# Side-chain swaps in a nanobody against dihydroneopterin aldolase

The target was dihydroneopterin aldolase, an enzyme of folate biosynthesis, from Alphaproteobacteria.

Target sequence: MMKYWVYVHNFETKCSLGIYPKEKKTPQRVRINVSLEVVATKHEDSIYKVLSYEDIIKIIEIVTSKKHRYLAETVAENIADSCLKLKNTISVSVDLKKPDIIKGGASVGVKIHKVNKNKK

The binder was a 120-residue nanobody, numbered here sequentially along its chain.

Starting sequence: QLQLVETGGGLVKPGGSLRLSCVVSGFNVSDARMAWVRQAPGKELEWVSDIVARFGLTYYADSVKGRFTISTDNAKNTLYLQMSSLKPEDTAVYYCARAEGFTSDDYAYWGQGTQVTVSS

The two are predicted to dock like this:
């Protein structure tokens, strides 16, 4: 049985998060990468038989649109946990960056990796 | 066509519990953002909770967090709101609603509501 990855990379959106006063006042730009490891099934060239990257996008949009979170880890973990509920998932990596928070263009963020221990 | 039918309202004493149900027809309850919205006498509509069951995402208003639990039973196509530690301030008509989209604050379909009264 083949394994493969479904991903959304460089997804930019606005998200209310962080502990700094300027972060609490207005949503900031975040850049998100999600890579989801899935167990292959026979897809017969049908969009209904594969995990859709559109579901990953929907999850990102829902989680990042919610009320203020203090930790980038919380947002990344929520995205990861929701992705792991999609069918045939094995593991997920979520990378969340705050490209605008550091003067001079440095980007800070978190990257997490979670394994779906109930779906081997 | 699309129908949302709430049941389970009634009179309950402060500190008590009540379970609301919303039987959904015309669409799969797990594929939409479903919400409970309430209206107390003389007040504006107040969002209480929502769920996107397919993604395992649940959210609560601060006023009910820790006391209310939103869930679905996908086999029965039913949305639930388990209410505990009820207060007089929870007295309202409770509506089941389907959002227009996963991030929209607009609701396209509504039930007729069920009355919850919390009184000594």

The site on the target was largely helical, with a hydrophobic patch (Ile59, Ile62, Val63, Leu86) amid charged residues (Asp55, Lys58, Glu61, Lys66, Lys67). The nanobody met it mainly through CDR2, the second of its three binding loops. Each candidate carried one swap in the parent, meaning the best design up to that point. All structures and effects on binding were computed rather than measured, and are at best reasonable guesses.

1. F55I was likely, relative to the parent, to be very detrimental to binding. In CDR2, Phe55 had rested against the target's Asp55, Lys58, Ile59, Ile62 and Leu86, with a backbone hydrogen bond to its Ser82. With isoleucine, the nanobody could not be placed reliably. Hydrophobicity alone seemed insufficient: a smaller, branched side chain probably could not cover the same surface as the ring.

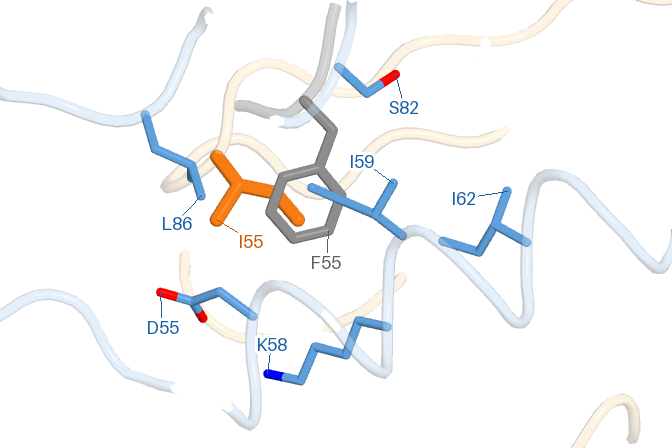
The F55I swap, with the old side chain gray, the new one orange, and target Asp55, Lys58, Ile59, Ile62, Ser82 and Leu86 blue. Dashes in these pictures mark polar contacts in a single prediction; the description keeps to bonds found in a majority of the models.

2. The predicted consequence of G101D was preserved binding, and the parent was kept. Neither glycine nor aspartate at this CDR3 position touched the target consistently, which may explain why an added charge mattered so little.

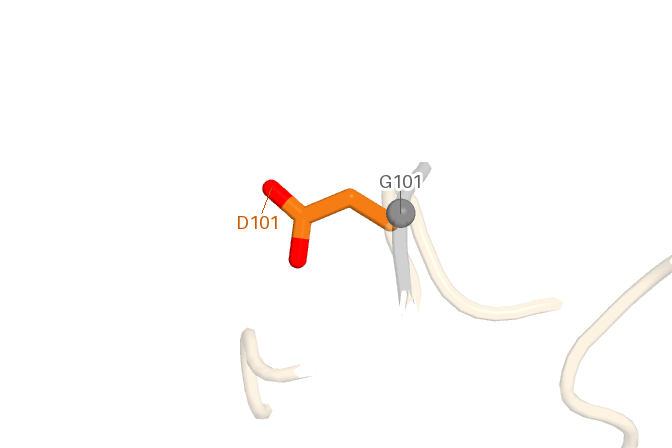
The G101D swap, with no target residue near enough to draw.

3. R33K moved predicted affinity up, and this candidate became the parent. In CDR1, lysine sat near the like charge of target Lys66, just as arginine had. The differences lay elsewhere: binder Val52 now touched target Ile62, binder Gly56 made a backbone hydrogen bond to target Lys85, and binder Tyr59 hydrogen-bonded to target Asn78. A like-charge approach between binder Lys65 and target Lys67 also disappeared. The less bulky lysine may have let CDR2 settle more closely.

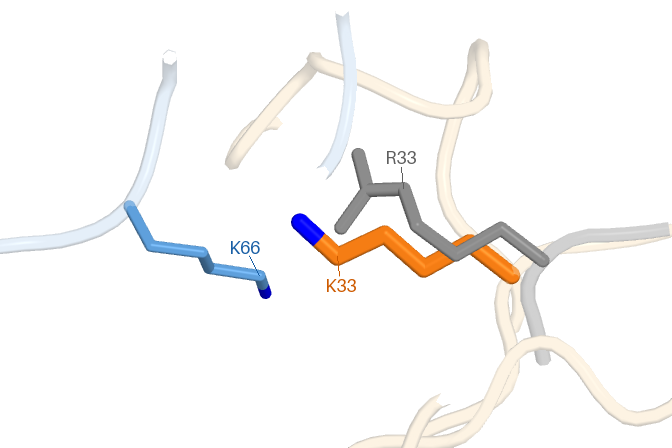
The R33K swap beside target Lys66.

4. Carrying D50S, the binder was predicted to bind far worse than the parent. Asp50 in CDR2 had formed a salt bridge with target Lys66, and with serine no trustworthy arrangement of the complex emerged. A short, neutral hydroxyl presumably could not replace the carboxylate, especially with binder Lys33 adding positive charge nearby.

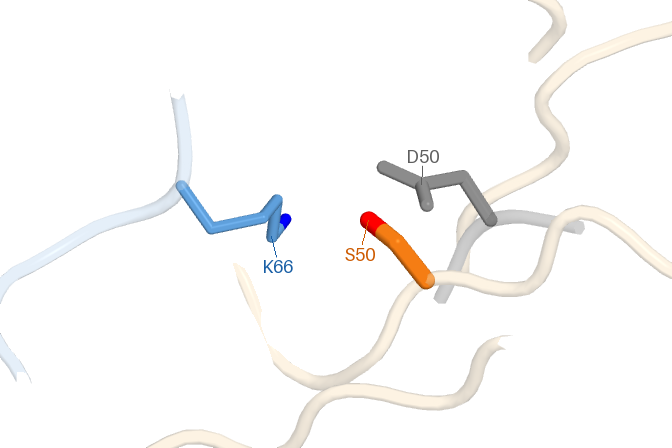
The D50S swap beside target Lys66.

5. Y59Q was expected to harm binding greatly. Tyr59 in CDR2 had lain against target Lys66 while hydrogen-bonding to target Asn78, and glutamine kept only the packing. Target Lys66 also lost its salt bridge to binder Asp50 and its proximity to binder Lys33, and binder Gly56 lost its hydrogen bond. The ring may have held the target's lysine in position for pairing.

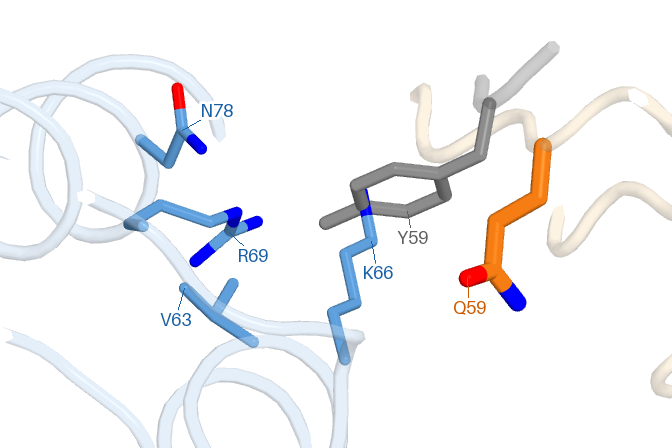
The Y59Q swap with target Val63, Lys66, Arg69 and Asn78.

6. The modelled consequence of K33Q was much weaker binding. Glutamine removed the like-charge pairing with target Lys66 and only grazed that residue, but the three CDR2 contacts that had arrived with R33K vanished. Relieving an apparent repulsion seemed to be worth less than the fit that lysine supported.

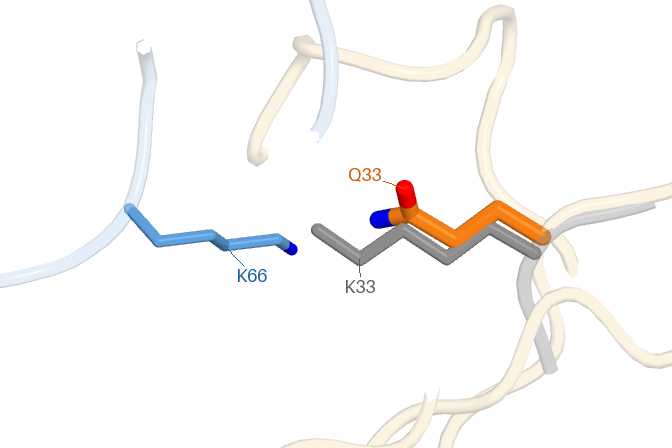
The K33Q swap beside target Lys66.

7. E100G brought predicted affinity down. Neither glutamate nor glycine at this CDR3 position made a lasting contact with the target, so the contacts did not explain the loss. Glycine might have made the loop too flexible, but that is conjecture.

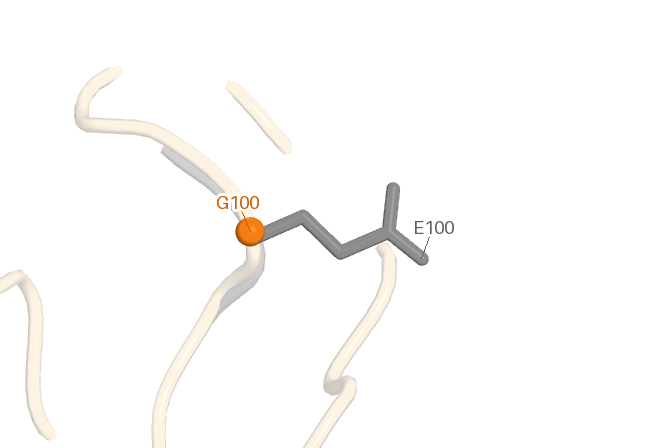
The E100G swap, with no target residue near enough to draw.

8. With T103N, the binder was computed to bind worse than the parent. Thr103 in CDR3 had touched target Glu61 and Ser65, whereas asparagine reached only the glutamate. Binder Val52, Gly56 and Tyr59 also lost their respective links to target Ile62, Lys85 and Asn78. Threonine's compact, branched shape perhaps helped seat both loops.

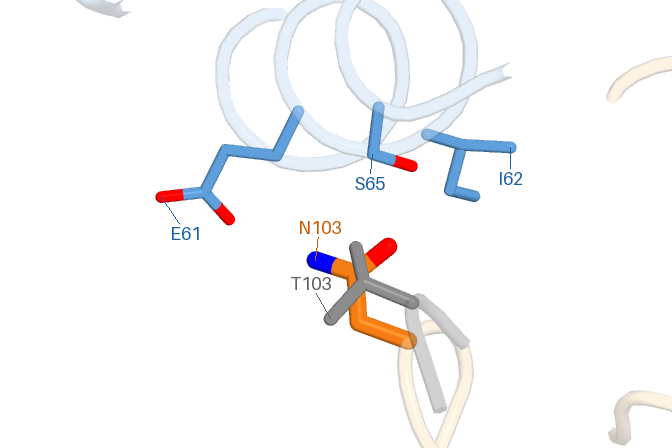
The T103N swap with target Glu61, Ile62 and Ser65.

9. F102R was likely to be strongly detrimental to binding. Phe102 in CDR3 had leaned on target Lys58 and Ile62. Arginine still reached the isoleucine but brought a positive charge close to the lysine. Repulsion, together with the cost of drawing a charged group out of water onto a hydrophobic patch, was a plausible cause.

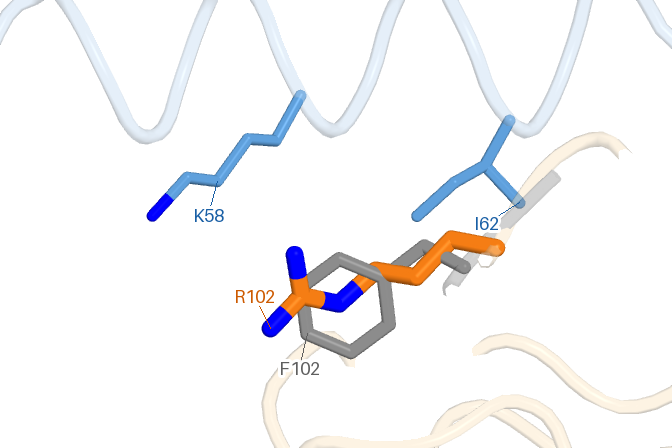
The F102R swap with target Lys58 and Ile62.

10. The computed result of R54K was essentially unchanged binding, so the parent stayed. Both side chains at this CDR2 position formed a salt bridge with target Asp55 and lay near the positive target Lys58. Either basic group apparently served.

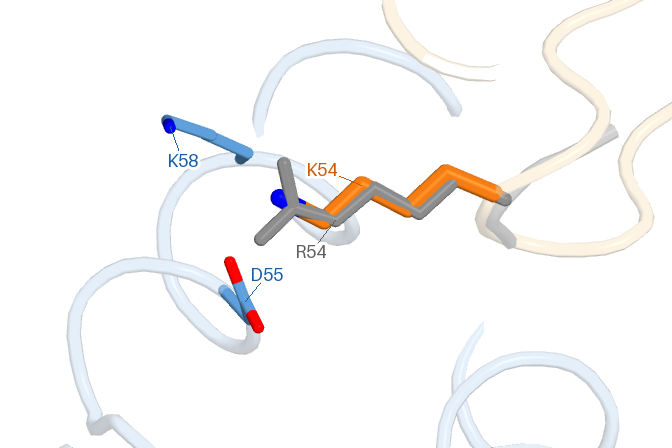
The R54K swap with target Asp55 and Lys58.

11. Y59N sent predicted affinity sharply down. Asparagine scarcely reached target Lys66 and did not keep tyrosine's bond to target Asn78. The binder's Asp50 salt bridge and Gly56 hydrogen bond were lost, and its Lys65 again approached target Lys67. Like glutamine, this shorter amide seemed unable to support the surrounding contacts.

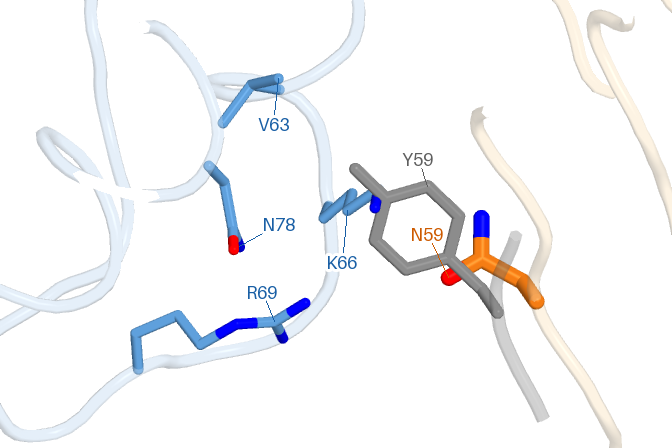
The Y59N swap with target Val63, Lys66, Arg69 and Asn78.

12. Carrying D105G, the binder was expected to bind much worse than the parent. This CDR3 position had no stable target contact before or after. Even so, binder Tyr59 lost its bond to target Asn78, and binder Thr103 parted from target Ser65. The effect was presumably indirect, with aspartate helping to maintain the loop's shape.

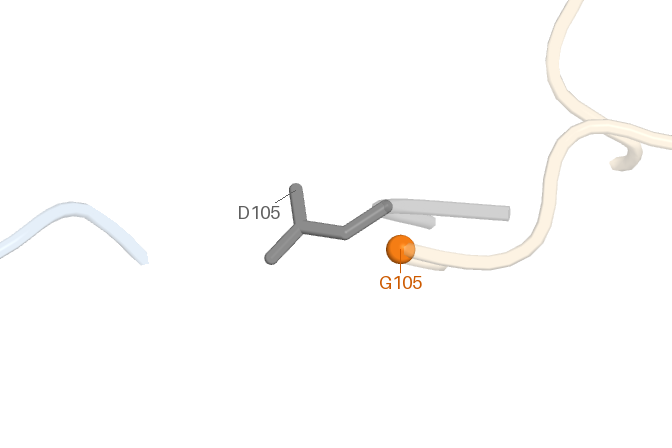
The D105G swap, with no target residue near enough to draw.

13. Y59V was predicted to be very damaging to binding. Valine still packed against target Lys66 but had no hydroxyl to offer target Asn78. The wider losses matched those of Y59Q, including the binder's Asp50 salt bridge, and binder Lys65 drew near target Lys67. Hydrophobic contact alone was apparently not enough.

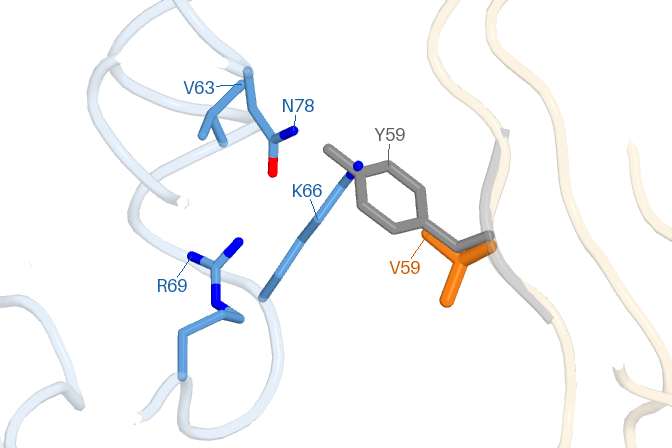
The Y59V swap with target Val63, Lys66, Arg69 and Asn78.

14. The expected consequence of V52I was weakened binding. Isoleucine at this CDR2 position touched target Ile62 as valine had, but the hydrogen bonds from binder Gly56 and Tyr59 to target Lys85 and Asn78 disappeared. In a snug space, one extra carbon may have been enough to nudge the loop away.

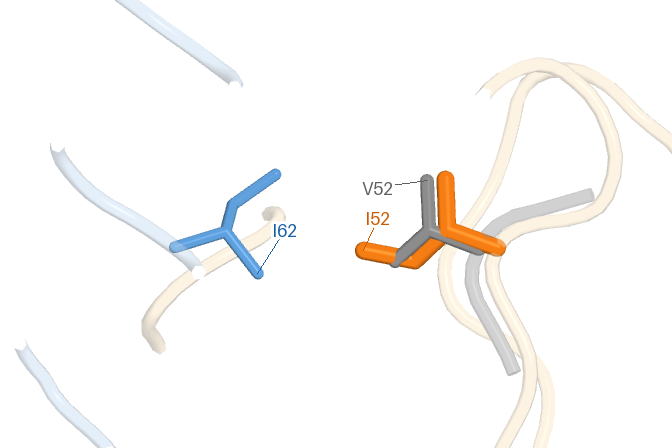
The V52I swap beside target Ile62.

15. Y59S lowered predicted affinity, though less severely than the earlier swaps there. Serine traded tyrosine's contacts for a hydrogen bond to target Lys66. That lysine no longer paired with binder Asp50 or lay near binder Lys33, and binder Lys65 approached target Lys67. The new bond, along with the surviving one at binder Gly56, may have softened the loss.

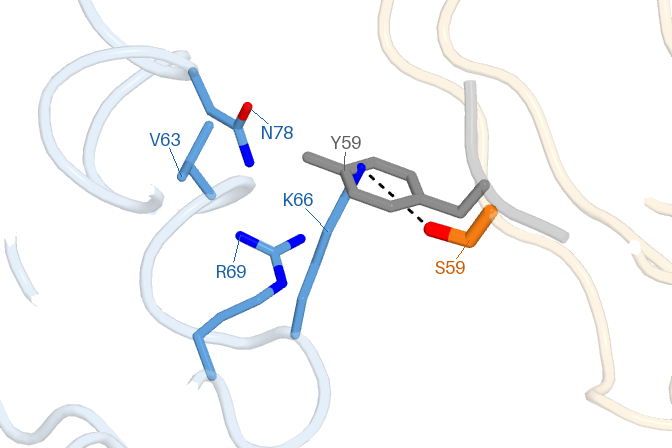
The Y59S swap with target Val63, Lys66, Arg69 and Asn78.

16. Carrying K33E, the binder was modelled as binding far worse than the parent. Glutamate turned the like-charge pairing with target Lys66 into a salt bridge, yet the three CDR2 contacts gained with R33K were lost, and binder Lys65 neared target Lys67. An attractive local pair apparently came at the expense of the wider fit.

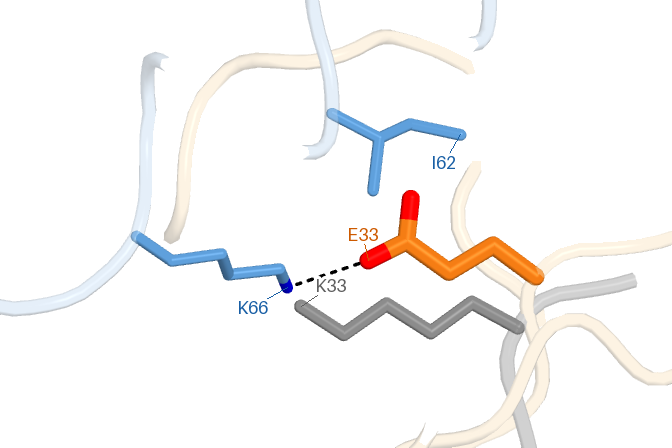
The K33E swap with target Ile62 and Lys66.

17. F102L was likely, relative to the parent, to benefit binding, and it was carried forward alongside R33K. Leucine kept the contact with target Ile62 and gave up the ring's contact with target Lys58. Read with F102R, this suggested that the position suited a modest hydrophobic group clear of that lysine, although the contacts alone did not establish why.

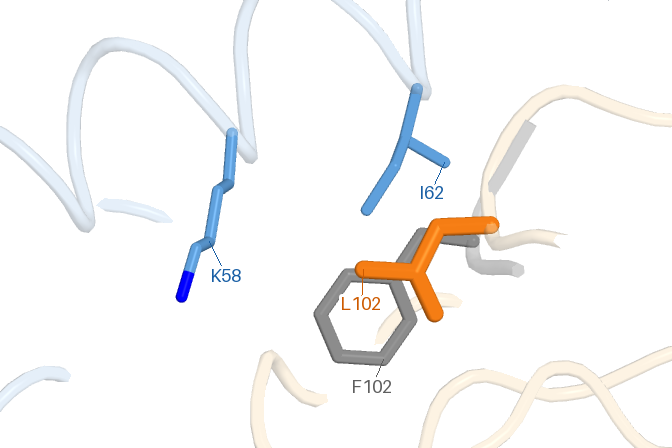
The F102L swap with target Lys58 and Ile62.

18. The predicted consequence of K33A was greatly weakened binding. Alanine removed the positive charge near target Lys66 along with most of the side chain, and the nanobody's placement became uncertain. As with glutamine and glutamate, the result pointed to a need for a long, basic residue here.

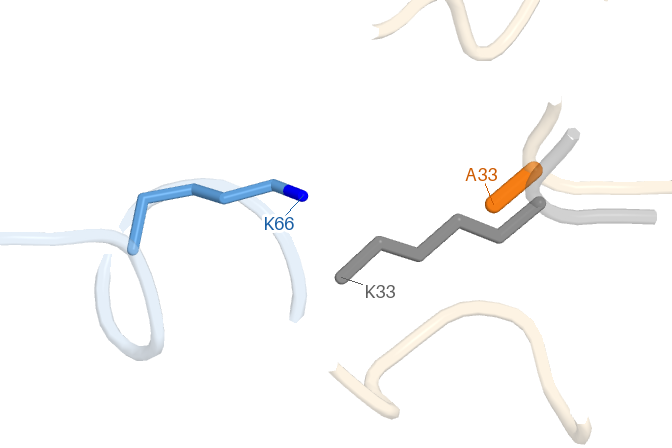
The K33A swap beside target Lys66.

The best design was candidate 17, which carried R33K and F102L. It was predicted to bind far better than the starting nanobody, with a confidently modelled interface.

Final sequence: QLQLVETGGGLVKPGGSLRLSCVVSGFNVSDAKMAWVRQAPGKELEWVSDIVARFGLTYYADSVKGRFTISTDNAKNTLYLQMSSLKPEDTAVYYCARAEGLTSDDYAYWGQGTQVTVSS

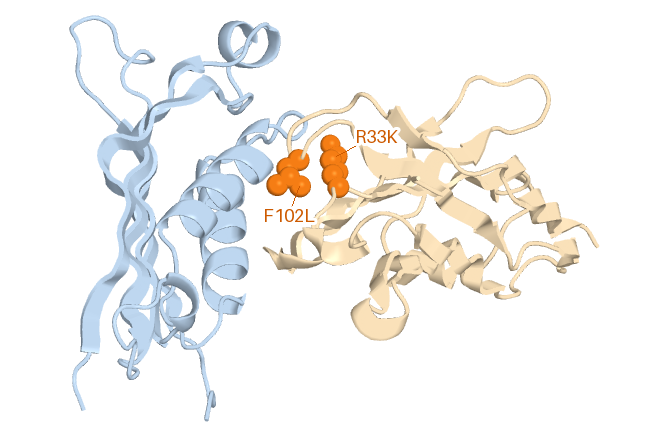
The final complex, with the target pale blue, the binder pale orange, and the side chains changed by R33K and F102L as orange spheres.

Overall, the predictions favored a binder that covered the hydrophobic patch around target Ile62 with closely fitted side chains: aromatic Phe55, small Val52, Leu102, Thr103 and Leu57, which was never varied. Around target Lys66, they favored the binder's acidic Asp50, basic Lys33 and Tyr59, whose ring supplied packing and which also bonded to target Asn78. Binder position 54 accepted arginine or lysine opposite target Asp55. The backbone bond from binder Gly56 to target Lys85 and an untested salt bridge from binder Asp62 to target Lys67 completed the interface.

On the binder, the predictions disfavored removing the rings at 55 or 59, the acid at 50 or the positive charge at 33, even though that charge looked repulsive. They also disfavored extra bulk at 52, arginine at 102, asparagine at 103, and glycine in place of Glu100 or Asp105, which seemed to matter without steadily touching the target.